The starting design is a 112-residue nanobody that lies along the strands of its target, a DUF4312 family protein from Bacillota, with CDR3 reaching toward a helix. The structures and changes in binding described here are all predictions, not measurements.

Target: MYKELKHTLSLRGTGESKERAFNDVFSQIKPLVAKTFSNIVLQIEPQEVEVVSAIETSYTEKFLGILFPRKRIRYDIAVNITVRLRMIDMTEIQFEKRNEELSTVQRVLRMQ

Starting design: EVQLVESGGGLVQAGGSLRLSCVASGITLKNHMTAWYRQPPGNERDWVATIVGDSTSYADSVKGRFTVSRDNAKNTLYLQMNSLEPEDTATYYCWDHDEAIWGQGTLVTVSS

Backbone model:
């Protein structure tokens, strides 16, 4: 019932600093694992990070559309993160099947 | 509606080649981070390859044999698989990070 496995996640993040871009990536790990696996996830341990793409983009931001241009920096990273997952595998649980019928409300037939 | 549809799977002898396609609809893949994963029979889904912009990355087990690419005009992600081995037998899935969606998968069987 308890199991461990390694899984690699492909994730992208962005921010106004390198730290914020990486933190954006890391904040997505737990939600993505929960969405990807139907098992109950007990622990997610990052083991490896491979950077696929890292881009620093400078751009001009105009205040009020046309005035007072400002230079801004955006960091965009794409990574593959290998995690060790510790989980409960529910597929081995045998549920006793029961059917509970509601009263007359569930019947298709009307008295009229 | 956003969909990814894989195709190109089938039965192939060891040493052979296959090209998988993933056609996207409802989105434009050009600027998306996309990846291929595979699920061997009885095992969990494993990462295979990632493409974002012009950058690519591969799992060690497929480096030099598999190539990921994207055709922007056809809005299609490809996986060229060469020198196939029985261990490559799996259902192959495409993944779009930006929409957080999976395709339905295409089965590849490599016979010895």
């Amino acid at each position: 019932m308890y199991k461990e496995l390694k899984h690699t996640l492909s994730l992208r993040g962005t921010g106004e600093s390198k730290e914020r871009a990486f933190n954006d990536v890391f904040s997505q790990i737990k939600p993505l694992v929960a969405k990807t696996f139907s098992n109950i996830v007990l622990q997610i341990e990052p083991q490896e990070v491979e950077v696929v793409s890292a881009i620093e983009t400078s751009y001009t931001e105009k205040f009020l559309g046309i005035l007072f241009p400002r230079k801004r920096i955006r960091y965009d990273i794409a990574v593959n993160i290998t995690v060790r997952l510790r989980m409960i595998d529910m597929t081995e649980i045998q549920f006793e099947k029961r059917n509970e019928e509601l009263s007359t409300v569930q019947r298709v037939l009307r008295m009229q | 509606e956003v969909q990814l549809v894989e195709s190109g799977g089938g039965l192939v002898q060891a040493g052979g080649s296959l090209r998988l396609s993933c056609v996207a609809s409802g989105i434009t893949l050009k600027n998306h981070m996309t990846a291929w994963y595979r699920q061997p029979p009885g095992n969990e889904r494993d990462w295979v390859a990632t493409i974002v912009g012009d950058s690519t990355s591969y799992a060690d087990s497929v480096k030099g044999r598999f190539t990921v690419s994207r055709d922007n005009a056809k809005n299609t992600l490809y996986l060229q698989m060469n020198s196939l081995e029985p261990e490559d037998t799996a259902t192959y899935y495409c993944w779009d990070h930006d929409e957080a969606i999976w395709g339905q998968g295409t089965l590849v069987t490599v016979s010895s």

Numbering is sequential along each chain, not by an antibody scheme. Framework residues Tyr37, Glu44, Arg45 and Trp47 follow the target strand from Lys3 to Ser10, and CDR1 and CDR3 flank target Arg12. CDR2 meets target Glu50, Val52 and Asn80. Each step mutates the binder of the best design so far, called the reference.

Step 1 changes methionine 33 to glutamine, threonine 34 to leucine and alanine 100 to lysine. Met33 in CDR1 rests against target Ser10, Leu11, Arg12 and Ala78, Thr34 has no stable contact, and Ala100 in CDR3 grazes target Lys35. The binder is predicted to hold the target far less firmly. No reliable pose emerges. Glutamine may be too polar for its site, or lysine may repel Lys35.

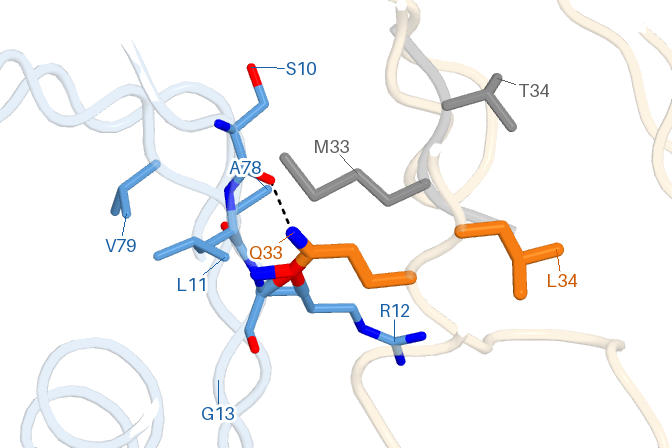
Methionine 33 to glutamine and threonine 34 to leucine near target Ser10, Leu11, Arg12 and Ala78, with old side chains gray, new ones orange and target residues blue. The close-ups each come from a single predicted structure, whose polar contacts are dashed; the discussion ignores those that don't recur across predictions.

Step 2 combines asparagine 31 to glutamate, methionine 33 to glutamine and alanine 100 to tryptophan. Asn31 hydrogen-bonds through its backbone to target Arg12, beside the Met33 patch, while Ala100 skims target Lys35. Predicted binding deteriorates sharply, and the placement is uncertain. Gln33, shared with step 1, is a suspect but is never tested alone.

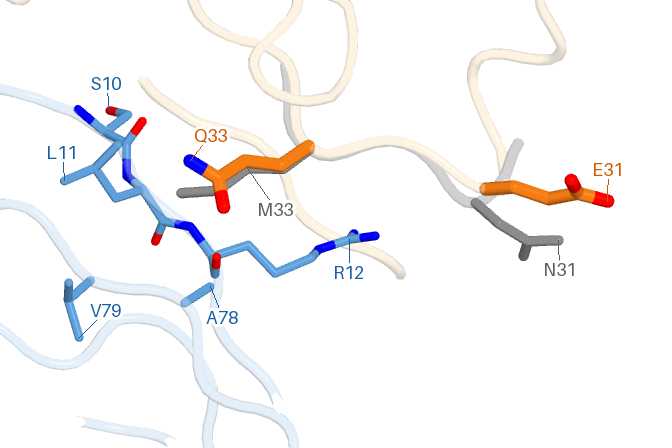
Methionine 33 to glutamine and asparagine 31 to glutamate, overlaid on the reference pose by target Ser10, Leu11 and Arg12.

Step 3 makes valine 52 to alanine, serine 57 to histidine and aspartate 98 to asparagine. Binder Val52 brushes the target lightly, Ser57 hydrogen-bonds to target Glu50 and Asn80 and touches target Val52, and Asp98 forms a salt bridge with target Arg12. The modelled interface is likely much worse than the reference's. No dependable pose is found, perhaps because histidine crowds the serine's site and asparagine lacks the charge for a salt bridge.

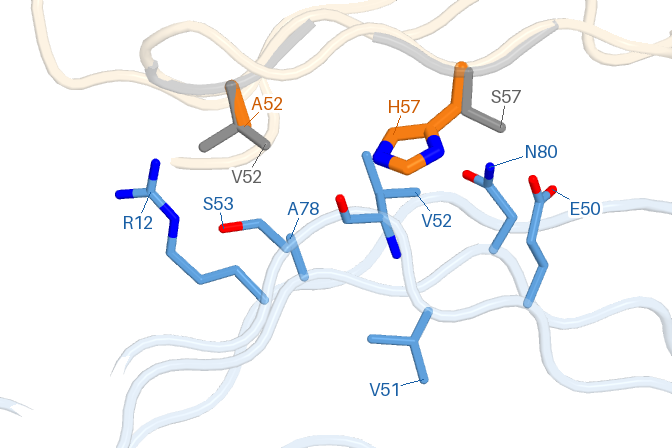
Serine 57 to histidine and valine 52 to alanine, overlaid on the reference pose by target Glu50, Val52 and Asn80.

Step 4 is histidine 97 to glutamine. This CDR3 histidine lies against target Leu11 and Arg12, with hydrogen bonds to the Arg12 backbone and to Gln28. Predicted recognition of the target is better, and the variant becomes the reference. Gln97 keeps the Leu11 contact and the Gln28 bond but leaves Arg12. The contacts do not explain the gain, though a flexible amide may fit more easily.

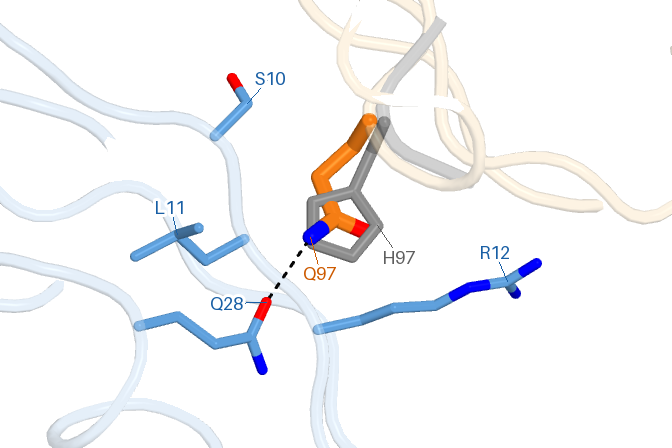
Histidine 97 to glutamine beside target Leu11, Arg12 and Gln28.

Step 5 is glycine 53 to aspartate, at a CDR2 position with no lasting target contact. Binding drops steeply, per the model. Asp53 finds no partner, and binder Val52 loses its contact with target Val52. The loop may need a backbone shape that glycine adopts more readily.

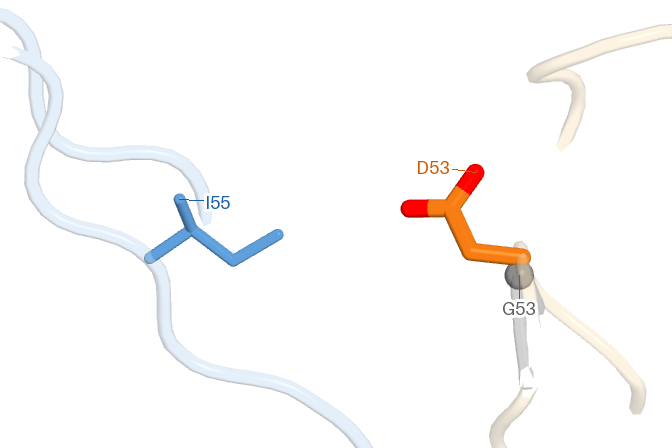
Glycine 53 to aspartate near target Ile55.

Step 6 changes methionine 33 to leucine, tryptophan 95 to histidine and alanine 100 to phenylalanine. Met33 covers target Ser10 to Arg12 and Ala78, Trp95 leans on target Leu32, and Ala100 in this reference makes a backbone hydrogen bond to target Lys35. The model suggests higher affinity than before, so all three mutations carry forward. Leu33 retains the Ser10 to Arg12 contacts, and His95 has no steady contact. Phe100 settles on the helix at Leu32 and Lys35, and Gln97 also reaches Leu32. Covering that nonpolar surface plausibly outweighs a few lost strand contacts, though this step cannot apportion credit.

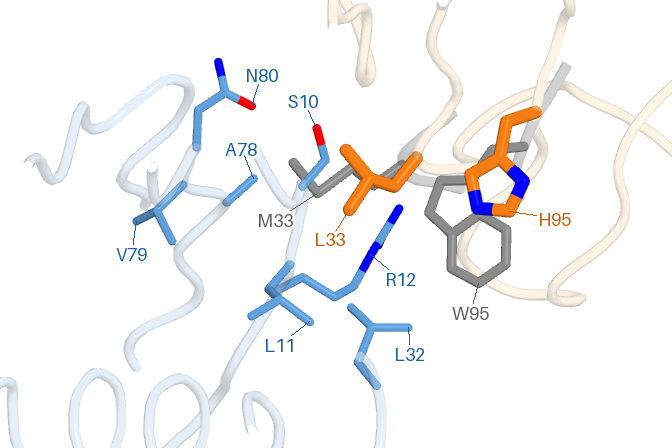
Methionine 33 to leucine and tryptophan 95 to histidine with target Ser10, Leu11, Arg12 and Leu32.

Step 7 joins glycine 53 to aspartate, aspartate 54 to serine and glutamine 97 to phenylalanine. Of the old residues, only Gln97 steadily touches the target, at Leu32. The modelled binder holds on much less firmly. It takes a different pose, with Asp53 salt-bridged to target Arg74 and Phe97 on target Ser10 to Arg12 and Ala78. Given step 5, Asp53 is the likeliest cause.

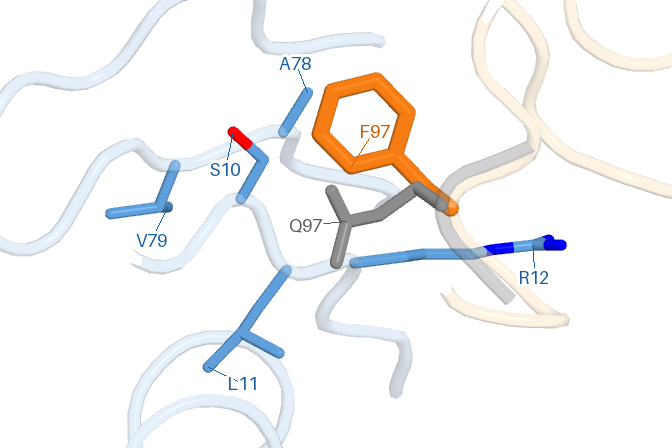
Glutamine 97 to phenylalanine by target Ser10, Leu11, Arg12 and Ala78, with the old binder overlaid on the new pose.

Step 8 uses glycine 53 to aspartate and glutamine 97 to phenylalanine with glutamate 99 to aspartate. Gln97 touches target Leu32, while Gly53 and Glu99 have no regular partners. Computed binding deteriorates greatly. The pose shifts, with the same new contacts as in step 7 and none for Asp99. A new salt bridge apparently does not make up for the altered fit.

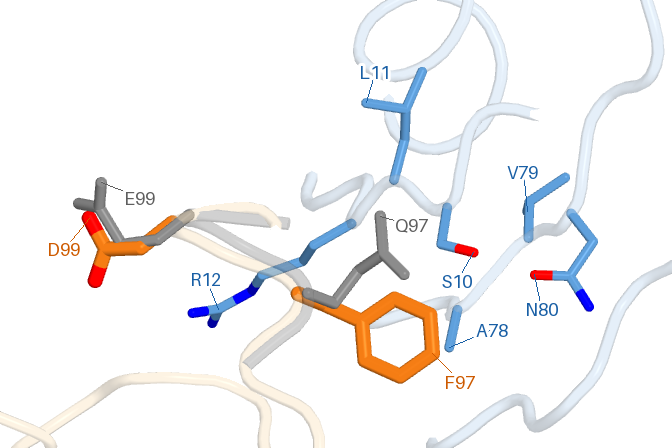
Glutamine 97 to phenylalanine and glutamate 99 to aspartate by target Ser10 to Arg12, with the old binder overlaid on the new pose.

Step 9 makes leucine 33 to glutamate, threonine 50 to lysine and serine 55 to tryptophan. Leu33 sits on target Ser10 to Arg12, Thr50 hydrogen-bonds to target Ser10 and Asn80, and Ser55 touches target Val52 and bonds to its backbone. The predicted interface is likely far poorer than the reference's. No convincing pose remains, probably because two charges and a bulky ring enter closely fitted sites.

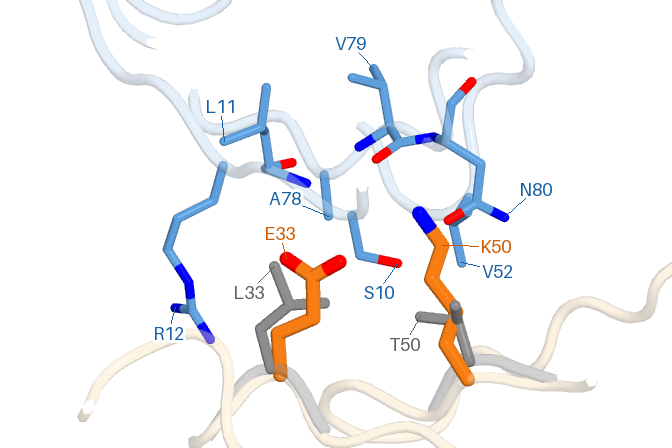
Leucine 33 to glutamate and threonine 50 to lysine, overlaid on the reference pose by target Ser10, Arg12 and Asn80.

Step 10 changes asparagine 31 to arginine, leucine 33 to isoleucine and phenylalanine 100 to threonine. Asn31 and Leu33 meet the target strand around Arg12, and Phe100 covers target Leu32 and Lys35. Predicted recognition is much poorer. Arg31 keeps the backbone bond, and Ile33 trades Ser10 for Ala78. Thr100 only grazes Lys35 and Gln97 leaves Leu32, so the uncovered helix may account for much of the loss.

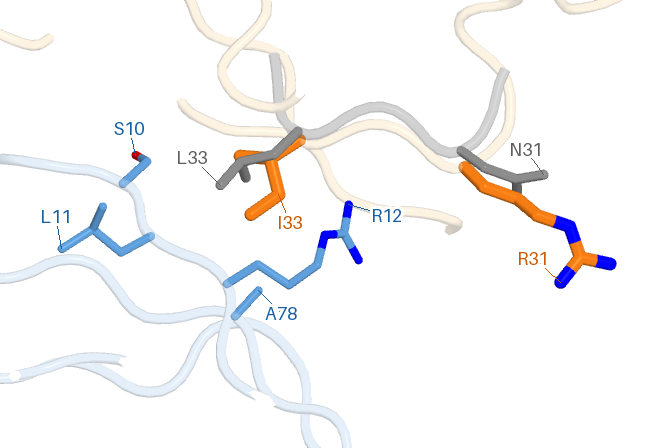
Leucine 33 to isoleucine and asparagine 31 to arginine with target Ser10, Leu11, Arg12 and Ala78.

Step 11 combines serine 55 to arginine, serine 57 to valine and aspartate 98 to tyrosine. The serines hydrogen-bond to target Glu50, Asn80 and the Val52 backbone, and Asp98 pairs with target Arg12. Modelled binding falls heavily, with no trustworthy pose. Removing two hydroxyls and a negative charge presumably dismantles several polar links at once.

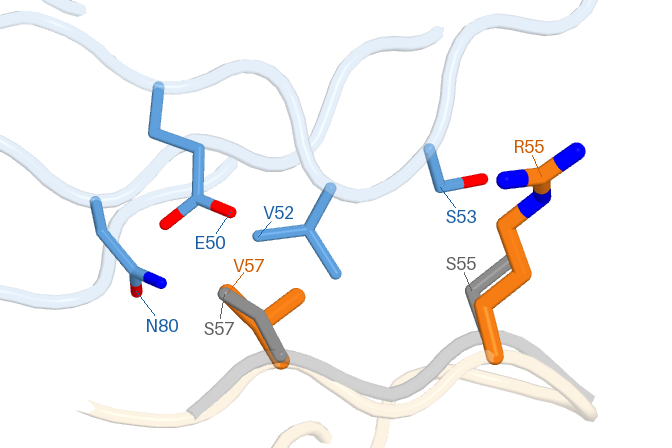
Serine 55 to arginine and serine 57 to valine, overlaid on the reference pose by target Glu50, Val52 and Asn80.

Step 12 is phenylalanine 100 to leucine, replacing the ring on target Leu32 and Lys35. The model puts affinity lower than before. Leu100 makes no lasting contact, Gln97 moves from target Leu32 to Leu11, and binder Tyr37 and Thr50 rearrange their strand contacts. Leucine is hydrophobic too, but seems too small to reach the helix.

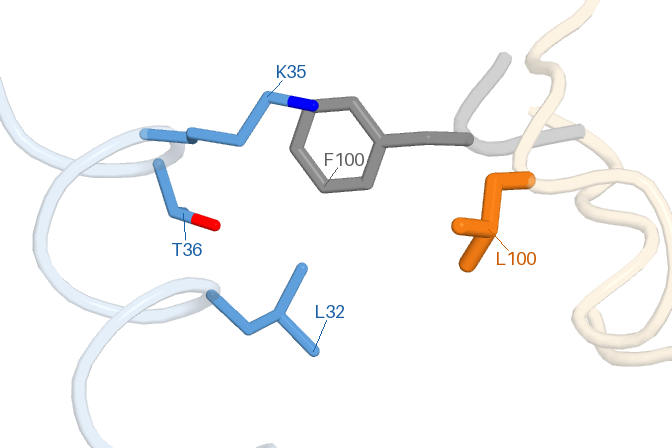
Phenylalanine 100 to leucine near target Leu32, Lys35 and Thr36.

Step 13 makes threonine 34 to leucine, aspartate 54 to serine and glutamine 97 to phenylalanine. Thr34 and Asp54 have no steady contacts, and Gln97 touches target Leu32. The binder is predicted to hold the target more firmly and becomes the reference. Phe97 spans target Leu9, Ser10 and Leu32, plausibly filling a nonpolar space between strand and helix. Leu34 and Ser54 stay clear but could help indirectly. Ser54 and Phe97 also appear in step 7, which strengthens the case against Asp53.

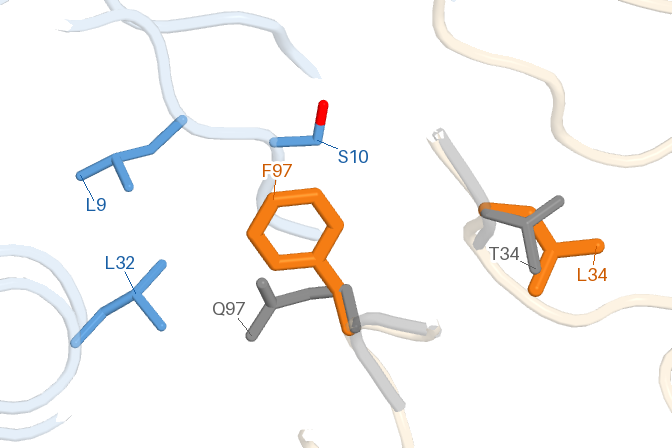
Glutamine 97 to phenylalanine and threonine 34 to leucine with target Leu9, Ser10 and Leu32.

Step 14 changes leucine 33 to isoleucine, valine 52 to serine and aspartate 98 to glycine. Leu33 lies on target Ser10 to Arg12, binder Val52 skims the surface, and Asp98 pairs with Arg12. Predicted binding deteriorates severely, and the pose is unresolved. The missing salt bridge is a plausible cause, though either other mutation could contribute.

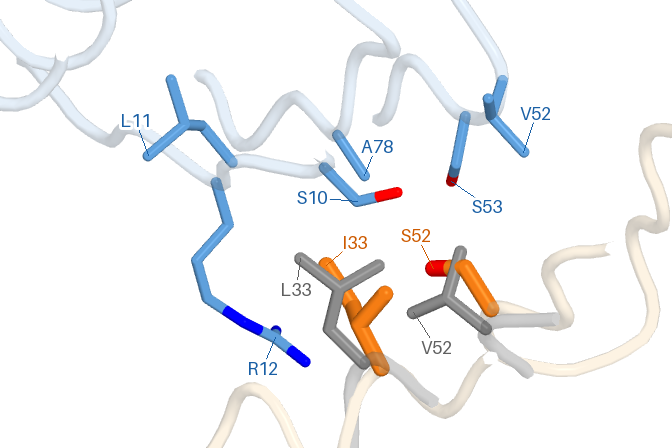
Leucine 33 to isoleucine and valine 52 to serine, overlaid on the reference pose by target Ser10 to Arg12 and Val52.

Step 15 is phenylalanine 100 to isoleucine, again at the contact with target Leu32 and Lys35. The computed interface is likely worse than the reference's. Ile100 just brushes Lys35. Like leucine, it appears to lack the ring's reach and breadth.

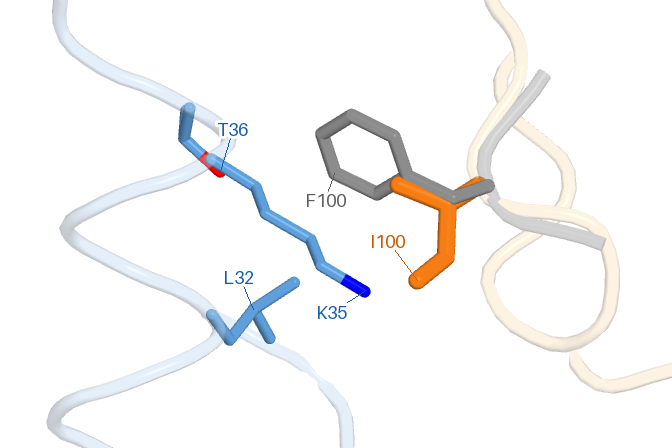
Phenylalanine 100 to isoleucine near target Leu32, Lys35 and Thr36.

Step 16 is serine 57 to tyrosine. The serine bonds to target Glu50 and Asn80 and rests against target Val52. Predicted recognition is far poorer, with no reliable pose. Tyrosine retains a hydroxyl, but on a ring that probably holds it too far out and crowds the strands.

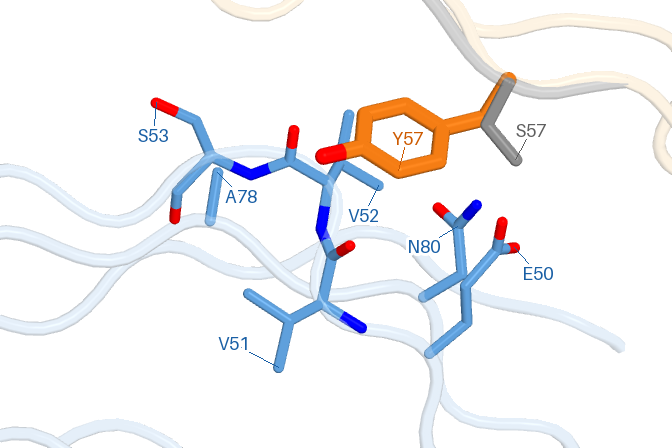
Serine 57 to tyrosine, overlaid on the reference pose by target Glu50, Val52 and Asn80.

The best design comes from step 13 and carries Leu33, Leu34, Ser54, His95, Phe97 and Phe100. Its interface is confidently modelled, and it is predicted to bind far better than the start.

Final design: EVQLVESGGGLVQAGGSLRLSCVASGITLKNHLLAWYRQPPGNERDWVATIVGSSTSYADSVKGRFTVSRDNAKNTLYLQMNSLEPEDTATYYCHDFDEFIWGQGTLVTVSS

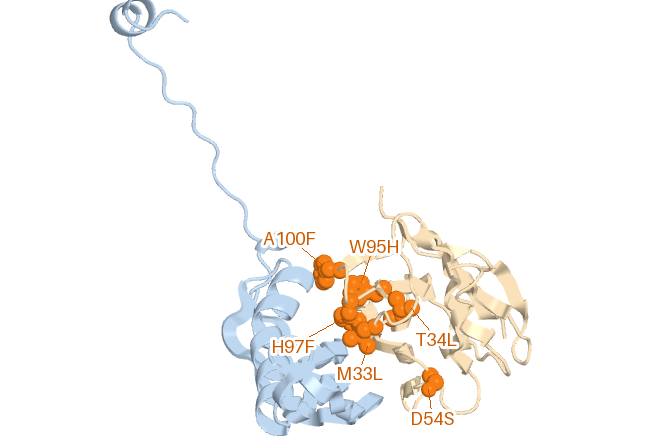
The final complex, with the target pale blue, the binder pale orange and side chains that differ from the start as orange spheres.

Against this target, the predictions favor aromatic cover of the helix together with small polar side chains on the strands. Binder position 100 prefers phenylalanine on target Leu32 and Lys35, where leucine and isoleucine each fall short. Phe97 extends that cover to target Leu9 and Ser10, and Leu33 suits target Ser10 to Arg12, although both arrive alongside other mutations.

Binder Thr50, Ser55 and Ser57 supply short hydrogen bonds to target Ser10, Glu50, Asn80 and the Val52 backbone, while Asp98 offers a negative charge to target Arg12. Framework residues Tyr37, Glu44, Arg45 and Trp47 and the Asn31 backbone complete the interface. The clearest mutations to avoid are tyrosine at 57 and aspartate at 53, even though Gly53 makes no steady contact. With evidence only from combined mutations, the predictions also discourage polar or charged residues at 33, large ones at 50 and 55, and loss of the acid at 98.